The binder covers a patch on a bacterial four helix bundle protein where hydrophobic helical side chains lie among lysines, flanked by a tyrosine-bearing stretch near the N-terminus and a loop between two helices.

Target sequence: MTENKNSKPYDLEERTAKFAENCRDFIKGLSKTISNIEYSKQLIRSSGSQAANYIEANEALSKKDFIHRIRICRKETKESCLWLRLSETNNIDISEKQKQYLQNEAIEIRKIFTSILNKSVL

The starting design is a helical minibinder of 71 residues: SMRDIIERDIRTLRKVLKGADDTSPEAKAQRRRVAYKLVAALAMFFLFDDGSNKELLKEYDRLLERVLAAA

Predicted starting complex, target first:
């Protein structure tokens, strides 16, 4: 237990990547209805995209490029919220707990990106 | 702890400012990379701090603006 996992929440690159990883794990437990298959495809795309664009933001060559990348990160996280909401867990307890956790984490990540934009626009 | 991380980041920003005389593209790129990572960290600290680190976060913010100006 000696590694303090809470110090890792301040590593946004890791946190955004972990969000995408957890979304990947979440879809494994979803029933394979036509709807869930499509929502899963969209969730994988958007959750991966927010992480990838944040990696790109860290390599930005200008403030304008950084702001552009962060706006994309926020948009893709917001889209992830939608796909999570639409995903049907069929009252399976573990899937529902995963969904609630991911929905809350997406809200937190959106707040972080918004905070970055507020600092950066100035 | 959050305070320890804030203080470490402040030390990083001060170290970067000591090197701000180097205006080469490579030095500027390095300052930008540090600055953007610490902008994200500062944004997270503002969201999560309960007020205990208010003065440290003001200093963090001030130093970060100086680093960005040098990038």
């Amino acid at each position: 237990m000696t590694e303090n996992k809470n110090s890792k929440p301040y590593d946004l690159e890791e946190r955004t990547a972990k969000f995408a990883e957890n979304c990947r794990d979440f879809i494994k437990g979803l029933s394979k209805t036509i709807s869930n298959i499509e929502y899963s495809k969209q969730l994988i795309r958007s959750s991966g995209s927010q992480a990838a664009n944040y990696i790109e933001a860290n390599e930005a060559l200008s403030k304008k490029d950084f702001i552009h990348r962060i706006r994309i990160c926020r948009k893709e996280t917001k889209e992830s919220c939608l796909w999570l909401r639409l995903s049907e867990t069929n009252n399976i307890d573990i899937s529902e707990k995963q969904k609630q956790y991911l929905q809350n984490e997406a809200i937190e990540i959106r707040k972080i990106f918004t905070s970055i934009l507020n600092k950066s626009v100035l | 702890s959050m305070r320890d991380i804030i203080e470490r980041d402040i030390r990083t920003l001060r170290k970067v400012l000591k090197g701000a005389d180097d205006t080469s593209p490579e030095a500027k790129a390095q300052r930008r990379r540090v600055a953007y990572k610490l902008v994200a960290a500062l944004a997270m600290f503002f969201l999560f701090d309960d007020g205990s680190n208010k003065e440290l976060l003001k200093e963090y913010d001030r130093l970060l603006e100086r680093v960005l100006a040098a990038a």

Its helix 2 makes most of the contacts, with helices 1 and 3 reaching the edges of the patch. All structures here, and whether each change helps or harms binding, are computed predictions that no measurement has confirmed. Substitutions are always in the binder, and each trial is compared with the working design, the best one so far.

## Trial 1: K54A

What does shortening a helix 3 lysine to alanine do? K54A is predicted to leave binding about the same. Neither side chain keeps a lasting contact with the target, which probably explains the indifference. The starting sequence remains the working design.

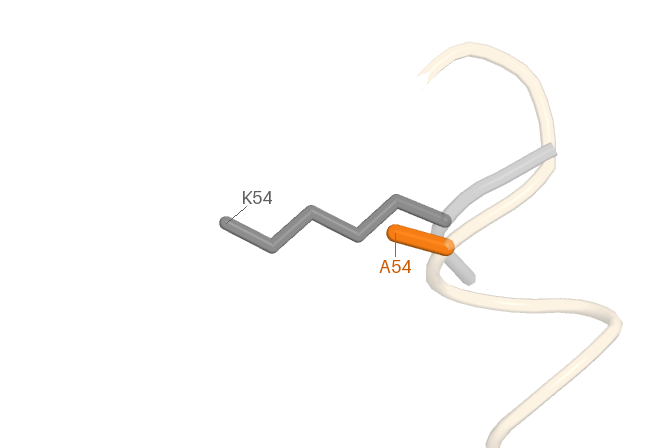
K54A, with the old side chain gray and the new one orange; target residues, blue in close-ups, are too distant to appear here. The close-ups each come from a single predicted structure, whose polar contacts are dashed; the description keeps to bonds found in a majority of the models.

## Trial 2: F46E

How does glutamate compare with phenylalanine on helix 2? F46E is predicted to improve binding and is carried forward. The phenylalanine has no steady partner, whereas the glutamate forms a salt bridge with target K119, which binder L42 now also touches. Pairing opposite charges seems to outweigh the loss of a hydrogen bond from binder R32 and a contact from binder A43.

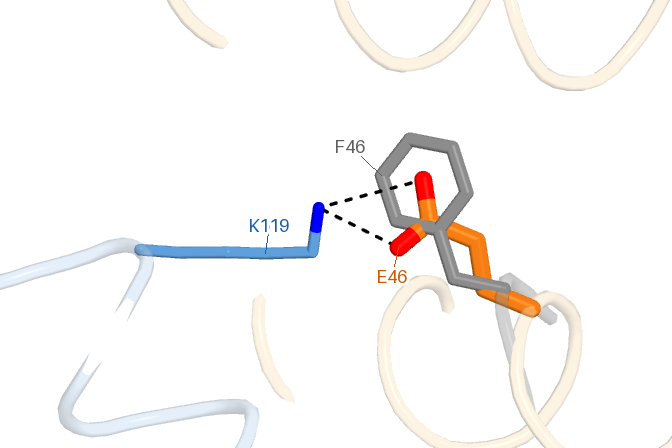
F46E beside target K119.

## Trial 3: R33A+A40Y

What if helix 2 loses one large side chain and gains another? R33A+A40Y is predicted to bind far worse and is dropped. Beforehand, binder R33 only grazes target N58 and E59, while binder A40 sits against target L12. The variant cannot be placed reliably on the target. Tyrosine may be too bulky for the alanine's space, but neither substitution is tested alone.

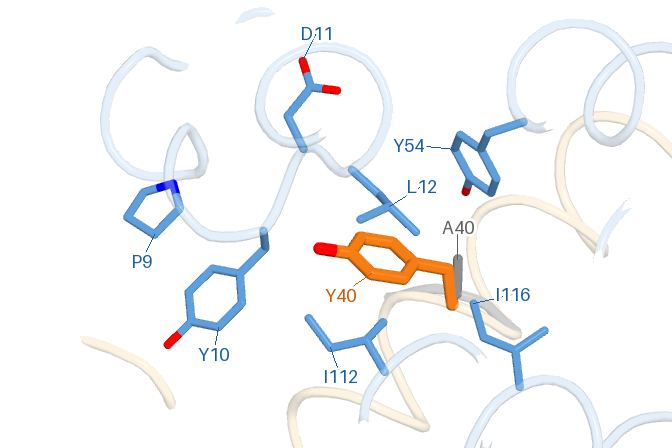
A40Y among target Y10, L12, Y54, I112 and I116.

## Trial 4: I5F

Does an aromatic ring on helix 1 change anything? With I5F, predicted binding is essentially unchanged, so isoleucine stays. It rests against target Y10, and phenylalanine keeps that contact while adding target P9. Touching more of the target does not necessarily make a better design.

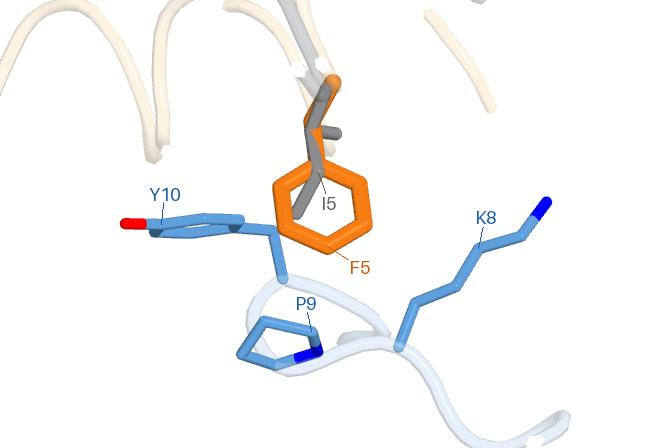
I5F near target K8, P9 and Y10.

## Trial 5: Y36E+L47T

How do two smaller, more polar residues fare on helix 2? Y36E+L47T is predicted to destabilize the complex greatly and is set aside. Binder Y36 normally lies against target F66 and hydrogen-bonds to the backbone of target K63, while binder L47 covers target K111 and I112. The variant's placement is too uncertain to assign contacts. Lost hydrophobic surface is a plausible cause, at either position or both.

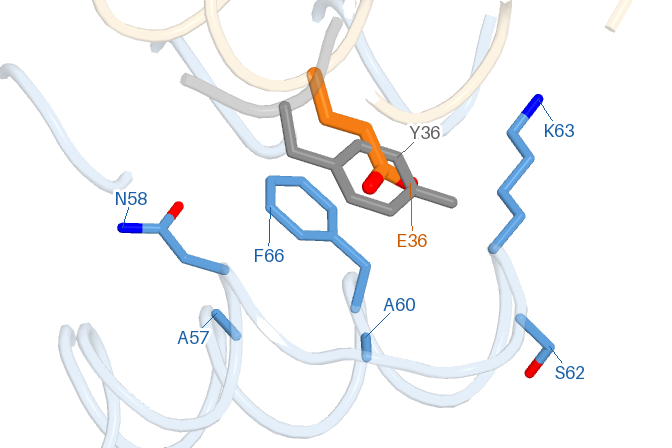
Y36E with target N58, A60, S62, K63 and F66.

## Trial 6: E46W

What happens with tryptophan at position 46? E46W is predicted to impair binding, so glutamate stays. The salt bridge to target K119 disappears, and the ring finds no lasting partner. Contacts gained by binder R33, Y36 and A43 apparently do not compensate. Like the original phenylalanine, tryptophan offers bulk where a negative charge seems more useful.

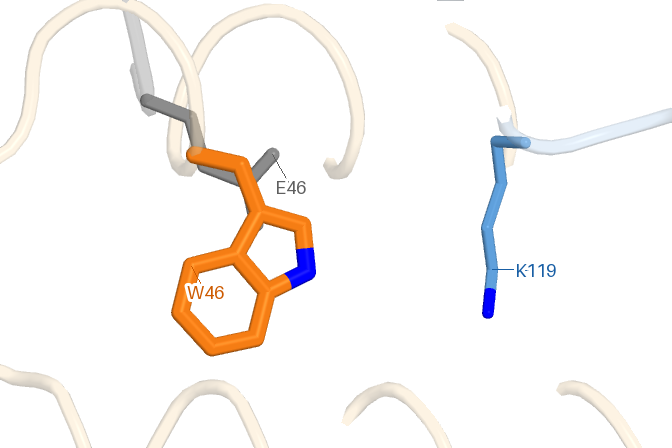
E46W beside target K119.

## Trial 7: L68W

What does tryptophan do near the end of helix 3? L68W is predicted to stabilize the complex greatly and joins the working design. Leucine makes no steady contact here. Tryptophan reaches target K63, F66 and S120, and its own backbone hydrogen-bonds to that lysine. Binder R32 also engages target L61 and S62. The broad ring probably covers surface that leucine cannot reach.

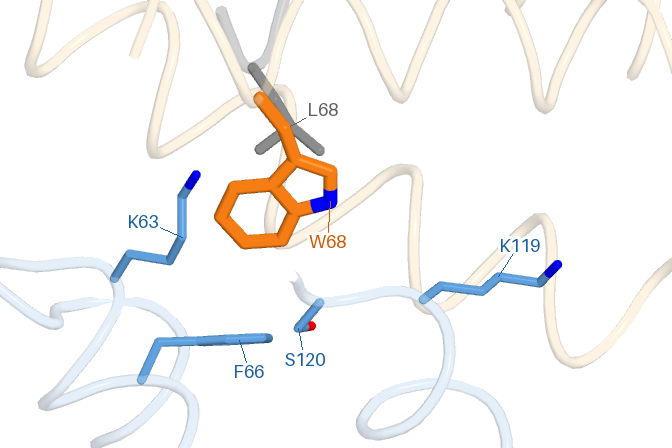
L68W with target K63, F66, K119 and S120.

## Trial 8: A43L

How does a larger hydrophobic residue fare at position 43 of helix 2? A43L is predicted to bind worse and is not kept. Alanine only brushes target I112, S115 and I116, and leucine presses against the latter two. However, binder R32 and Y36 lose contacts with target N58, A60 and S62, suggesting that the added bulk shifts the helix.

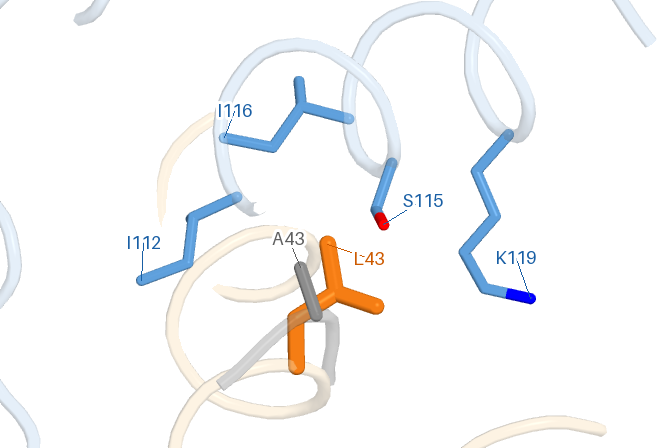
A43L facing target I112, S115, I116 and K119.

## Trial 9: A43Q+E46L

What if position 43 turns polar and position 46 hydrophobic? A43Q+E46L is predicted to destabilize the complex, and the working design stands. Unlike alanine, glutamine hydrogen-bonds to target S115 and lies firmly against target I116 and K119. Leucine gives up the salt bridge to that lysine, although binder E65 forms one. Either substitution could be responsible, given the earlier results at both positions.

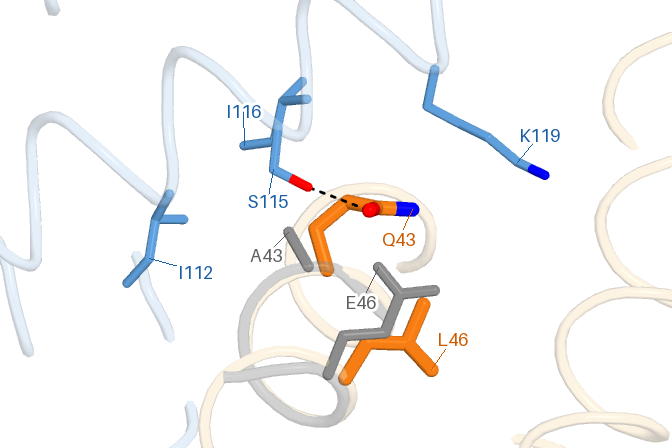
A43Q+E46L with target I112, S115, I116 and K119.

## Trial 10: Y36Q+A40G

What comes of shrinking two residues a turn apart on helix 2? Y36Q+A40G is predicted to impair binding and is dropped. Binder Y36 now touches target N58, A60 and F66 and hydrogen-bonds to the target backbone at A60 and S62. Glutamine keeps target F66 and bonds to the backbone of target A57 instead. Glycine loosens alanine's contacts with target L12 and I116 and generally favors helices less, so both changes may contribute.

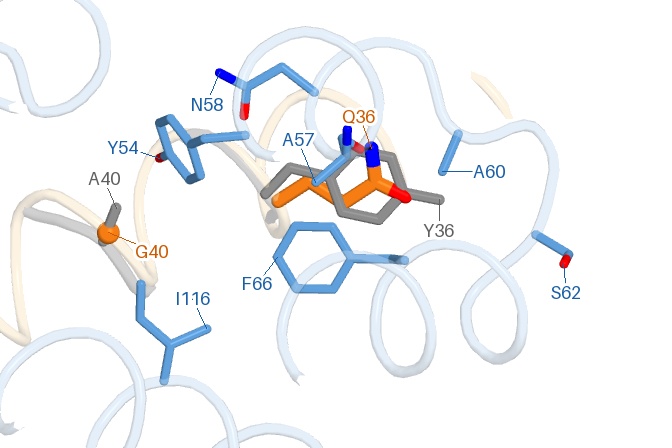
Y36Q+A40G with target Y54, A57, N58, A60, S62, F66 and I116.

## Trial 11: L47F

How does phenylalanine compare with leucine at position 47? L47F is predicted to bind about equally well, and leucine is retained. The ring trades target K111 and I112 for target E108. Elsewhere, binder W68 gains contact with target V121 while binder D61 loses its salt bridge to target K119, so gains and losses may cancel.

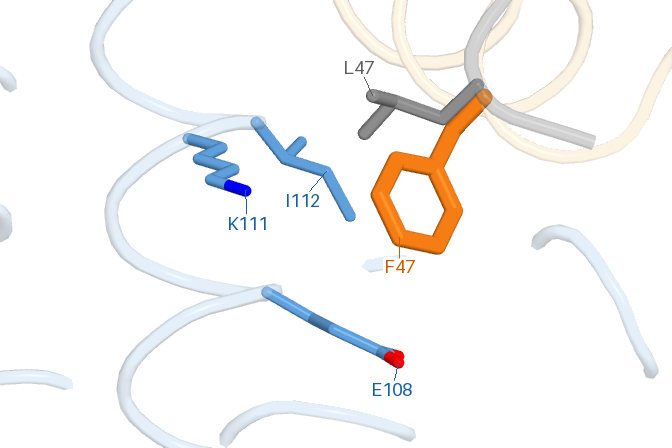
L47F near target E108, K111 and I112.

## Trial 12: R32W

What if tryptophan replaces the helix 2 arginine beside the target's loop? R32W is predicted to bind far worse, so arginine stays. Arginine hydrogen-bonds to the backbone of target L61 and lies along target S62, whereas tryptophan touches only target K63. A flexible hydrogen-bond donor probably suits this exposed backbone better than a rigid ring does.

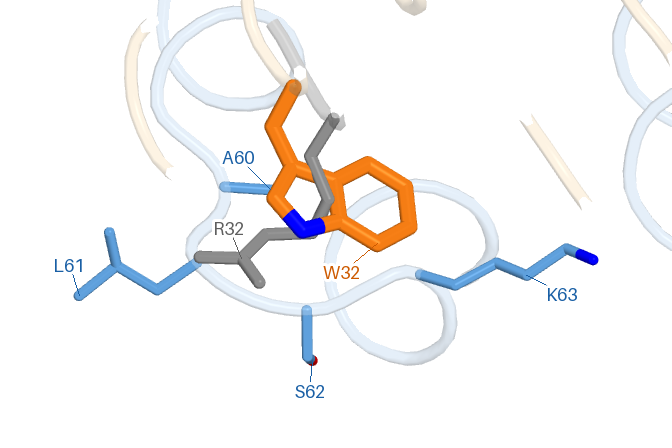
R32W beside target A60, L61, S62 and K63.

## Trial 13: R32P+E46L

What follows when two charged residues on helix 2 become nonpolar? R32P+E46L is predicted to destabilize the complex and is not adopted. Proline loses arginine's hold on target L61 and S62 and may disturb the helix. Leucine merely skims target K119, with no charge to pair with it. A new salt bridge from binder R33 to target E59 seems insufficient to offset the combined losses.

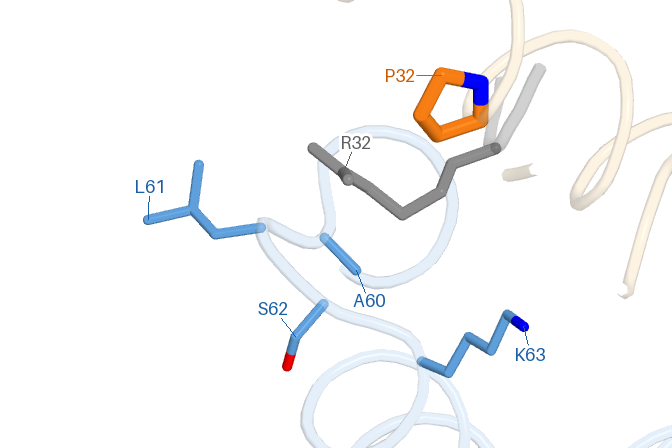
R32P beside target A60, L61, S62 and K63.

## Trial 14: Y36R+M44Q

How do arginine and glutamine fare in the middle of the interface? Y36R+M44Q is predicted to impair binding severely and is discarded. Like tyrosine, arginine touches target A60 and F66 and hydrogen-bonds to nearby backbone. Glutamine keeps methionine's contacts with target L12 and I112, but replaces packing against target Y10 with a bond to its backbone. Burying polar groups among hydrophobic residues may be costly, though the blame cannot be divided.

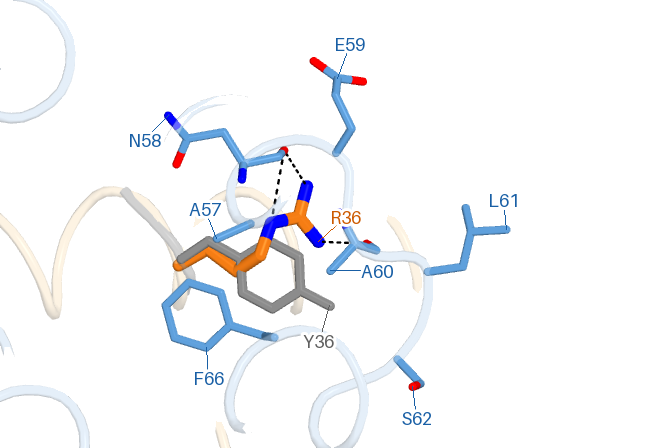
Y36R with target N58, A60, S62 and F66.

## Trial 15: Y36L

What does leucine alone do at position 36? Y36L is predicted to bind far worse, so tyrosine stays. Leucine still meets target F66, but loses the contacts with target N58 and A60 and the hydrogen bonds to the loop backbone. This single change suggests that hydrophobicity is not enough, and that tyrosine's reach and hydroxyl matter.

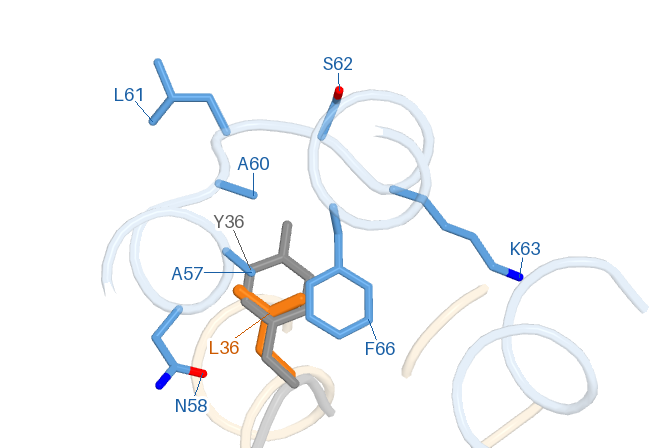
Y36L with target N58, A60, S62, K63 and F66.

## Trial 16: W68F

How does a smaller aromatic ring fare at position 68? W68F is predicted to destabilize the complex, and tryptophan is kept. Phenylalanine still touches target K63 but loses the hydrogen bond to it, along with the contacts to target F66 and S120. Taken with the original leucine, this points to the size of tryptophan's double ring as the useful feature.

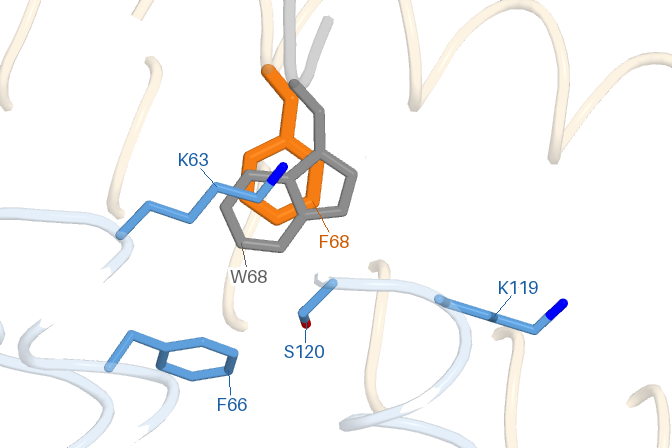
W68F with target K63, F66, K119 and S120.

## Trial 17: A41L+F48A

What if bulk moves from position 48 to position 41 on helix 2? A41L+F48A is predicted to improve binding, and both substitutions are kept. Leucine reaches target Y10, where alanine has no steady contact. Removing the phenylalanine sacrifices only glancing contacts with target Y10, R15 and E108. Binder W68 also gains packing and a backbone hydrogen bond at target V121. Better coverage of target Y10 may help, but neither substitution is tested alone.

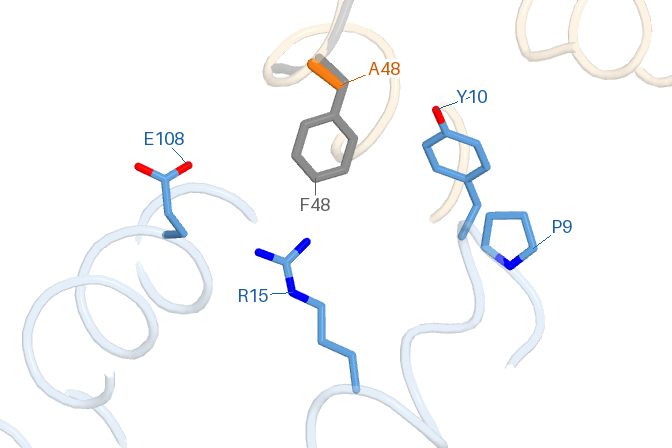
F48A near target P9, Y10, R15 and E108.

## What this target wants

The best design overall carries A41L+F46E+F48A+L68W and is predicted to bind far better than the start, with a confidently modelled interface.

Its sequence: SMRDIIERDIRTLRKVLKGADDTSPEAKAQRRRVAYKLVALLAMFELADDGSNKELLKEYDRLLERVWAAA

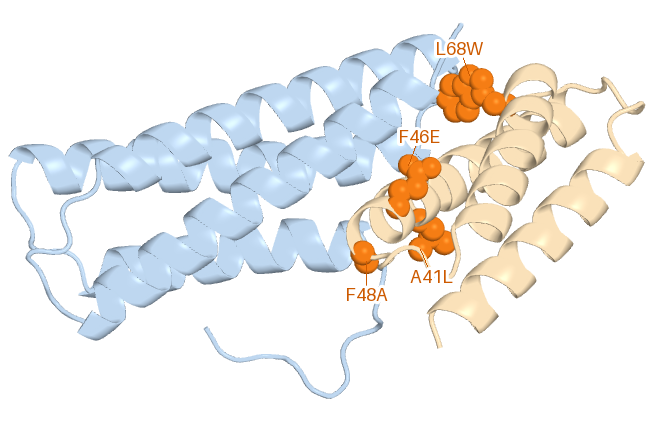
The final complex, with the target pale blue, the binder pale orange and side chains that differ from the start as orange spheres.

Around the target's loop and its F66, the predictions favor three binder side chains: arginine at 32 to bond with the backbone, tyrosine at 36 to combine packing with hydrogen bonds, and tryptophan at 68 to span from target K63 to target V121. They also favor glutamate at 46, which joins binder D61 in pairing with target K119.

The rest of the modelled interface is mostly hydrophobic. Binder M2, I5, L41, M44 and F45 gather around target Y10, while binder V39, A40, M44 and L47 cover target L12, I112 and I116. Phenylalanine at binder position 5 or 47 brings no predicted gain. Alanine is favored at 43 and probably at 40, although the latter is changed only in pairs.

The predictions argue against crowding those small positions, putting a hydrophobic residue at 46, or replacing binder R32, Y36 or W68 with side chains that keep only part of their hold on the target.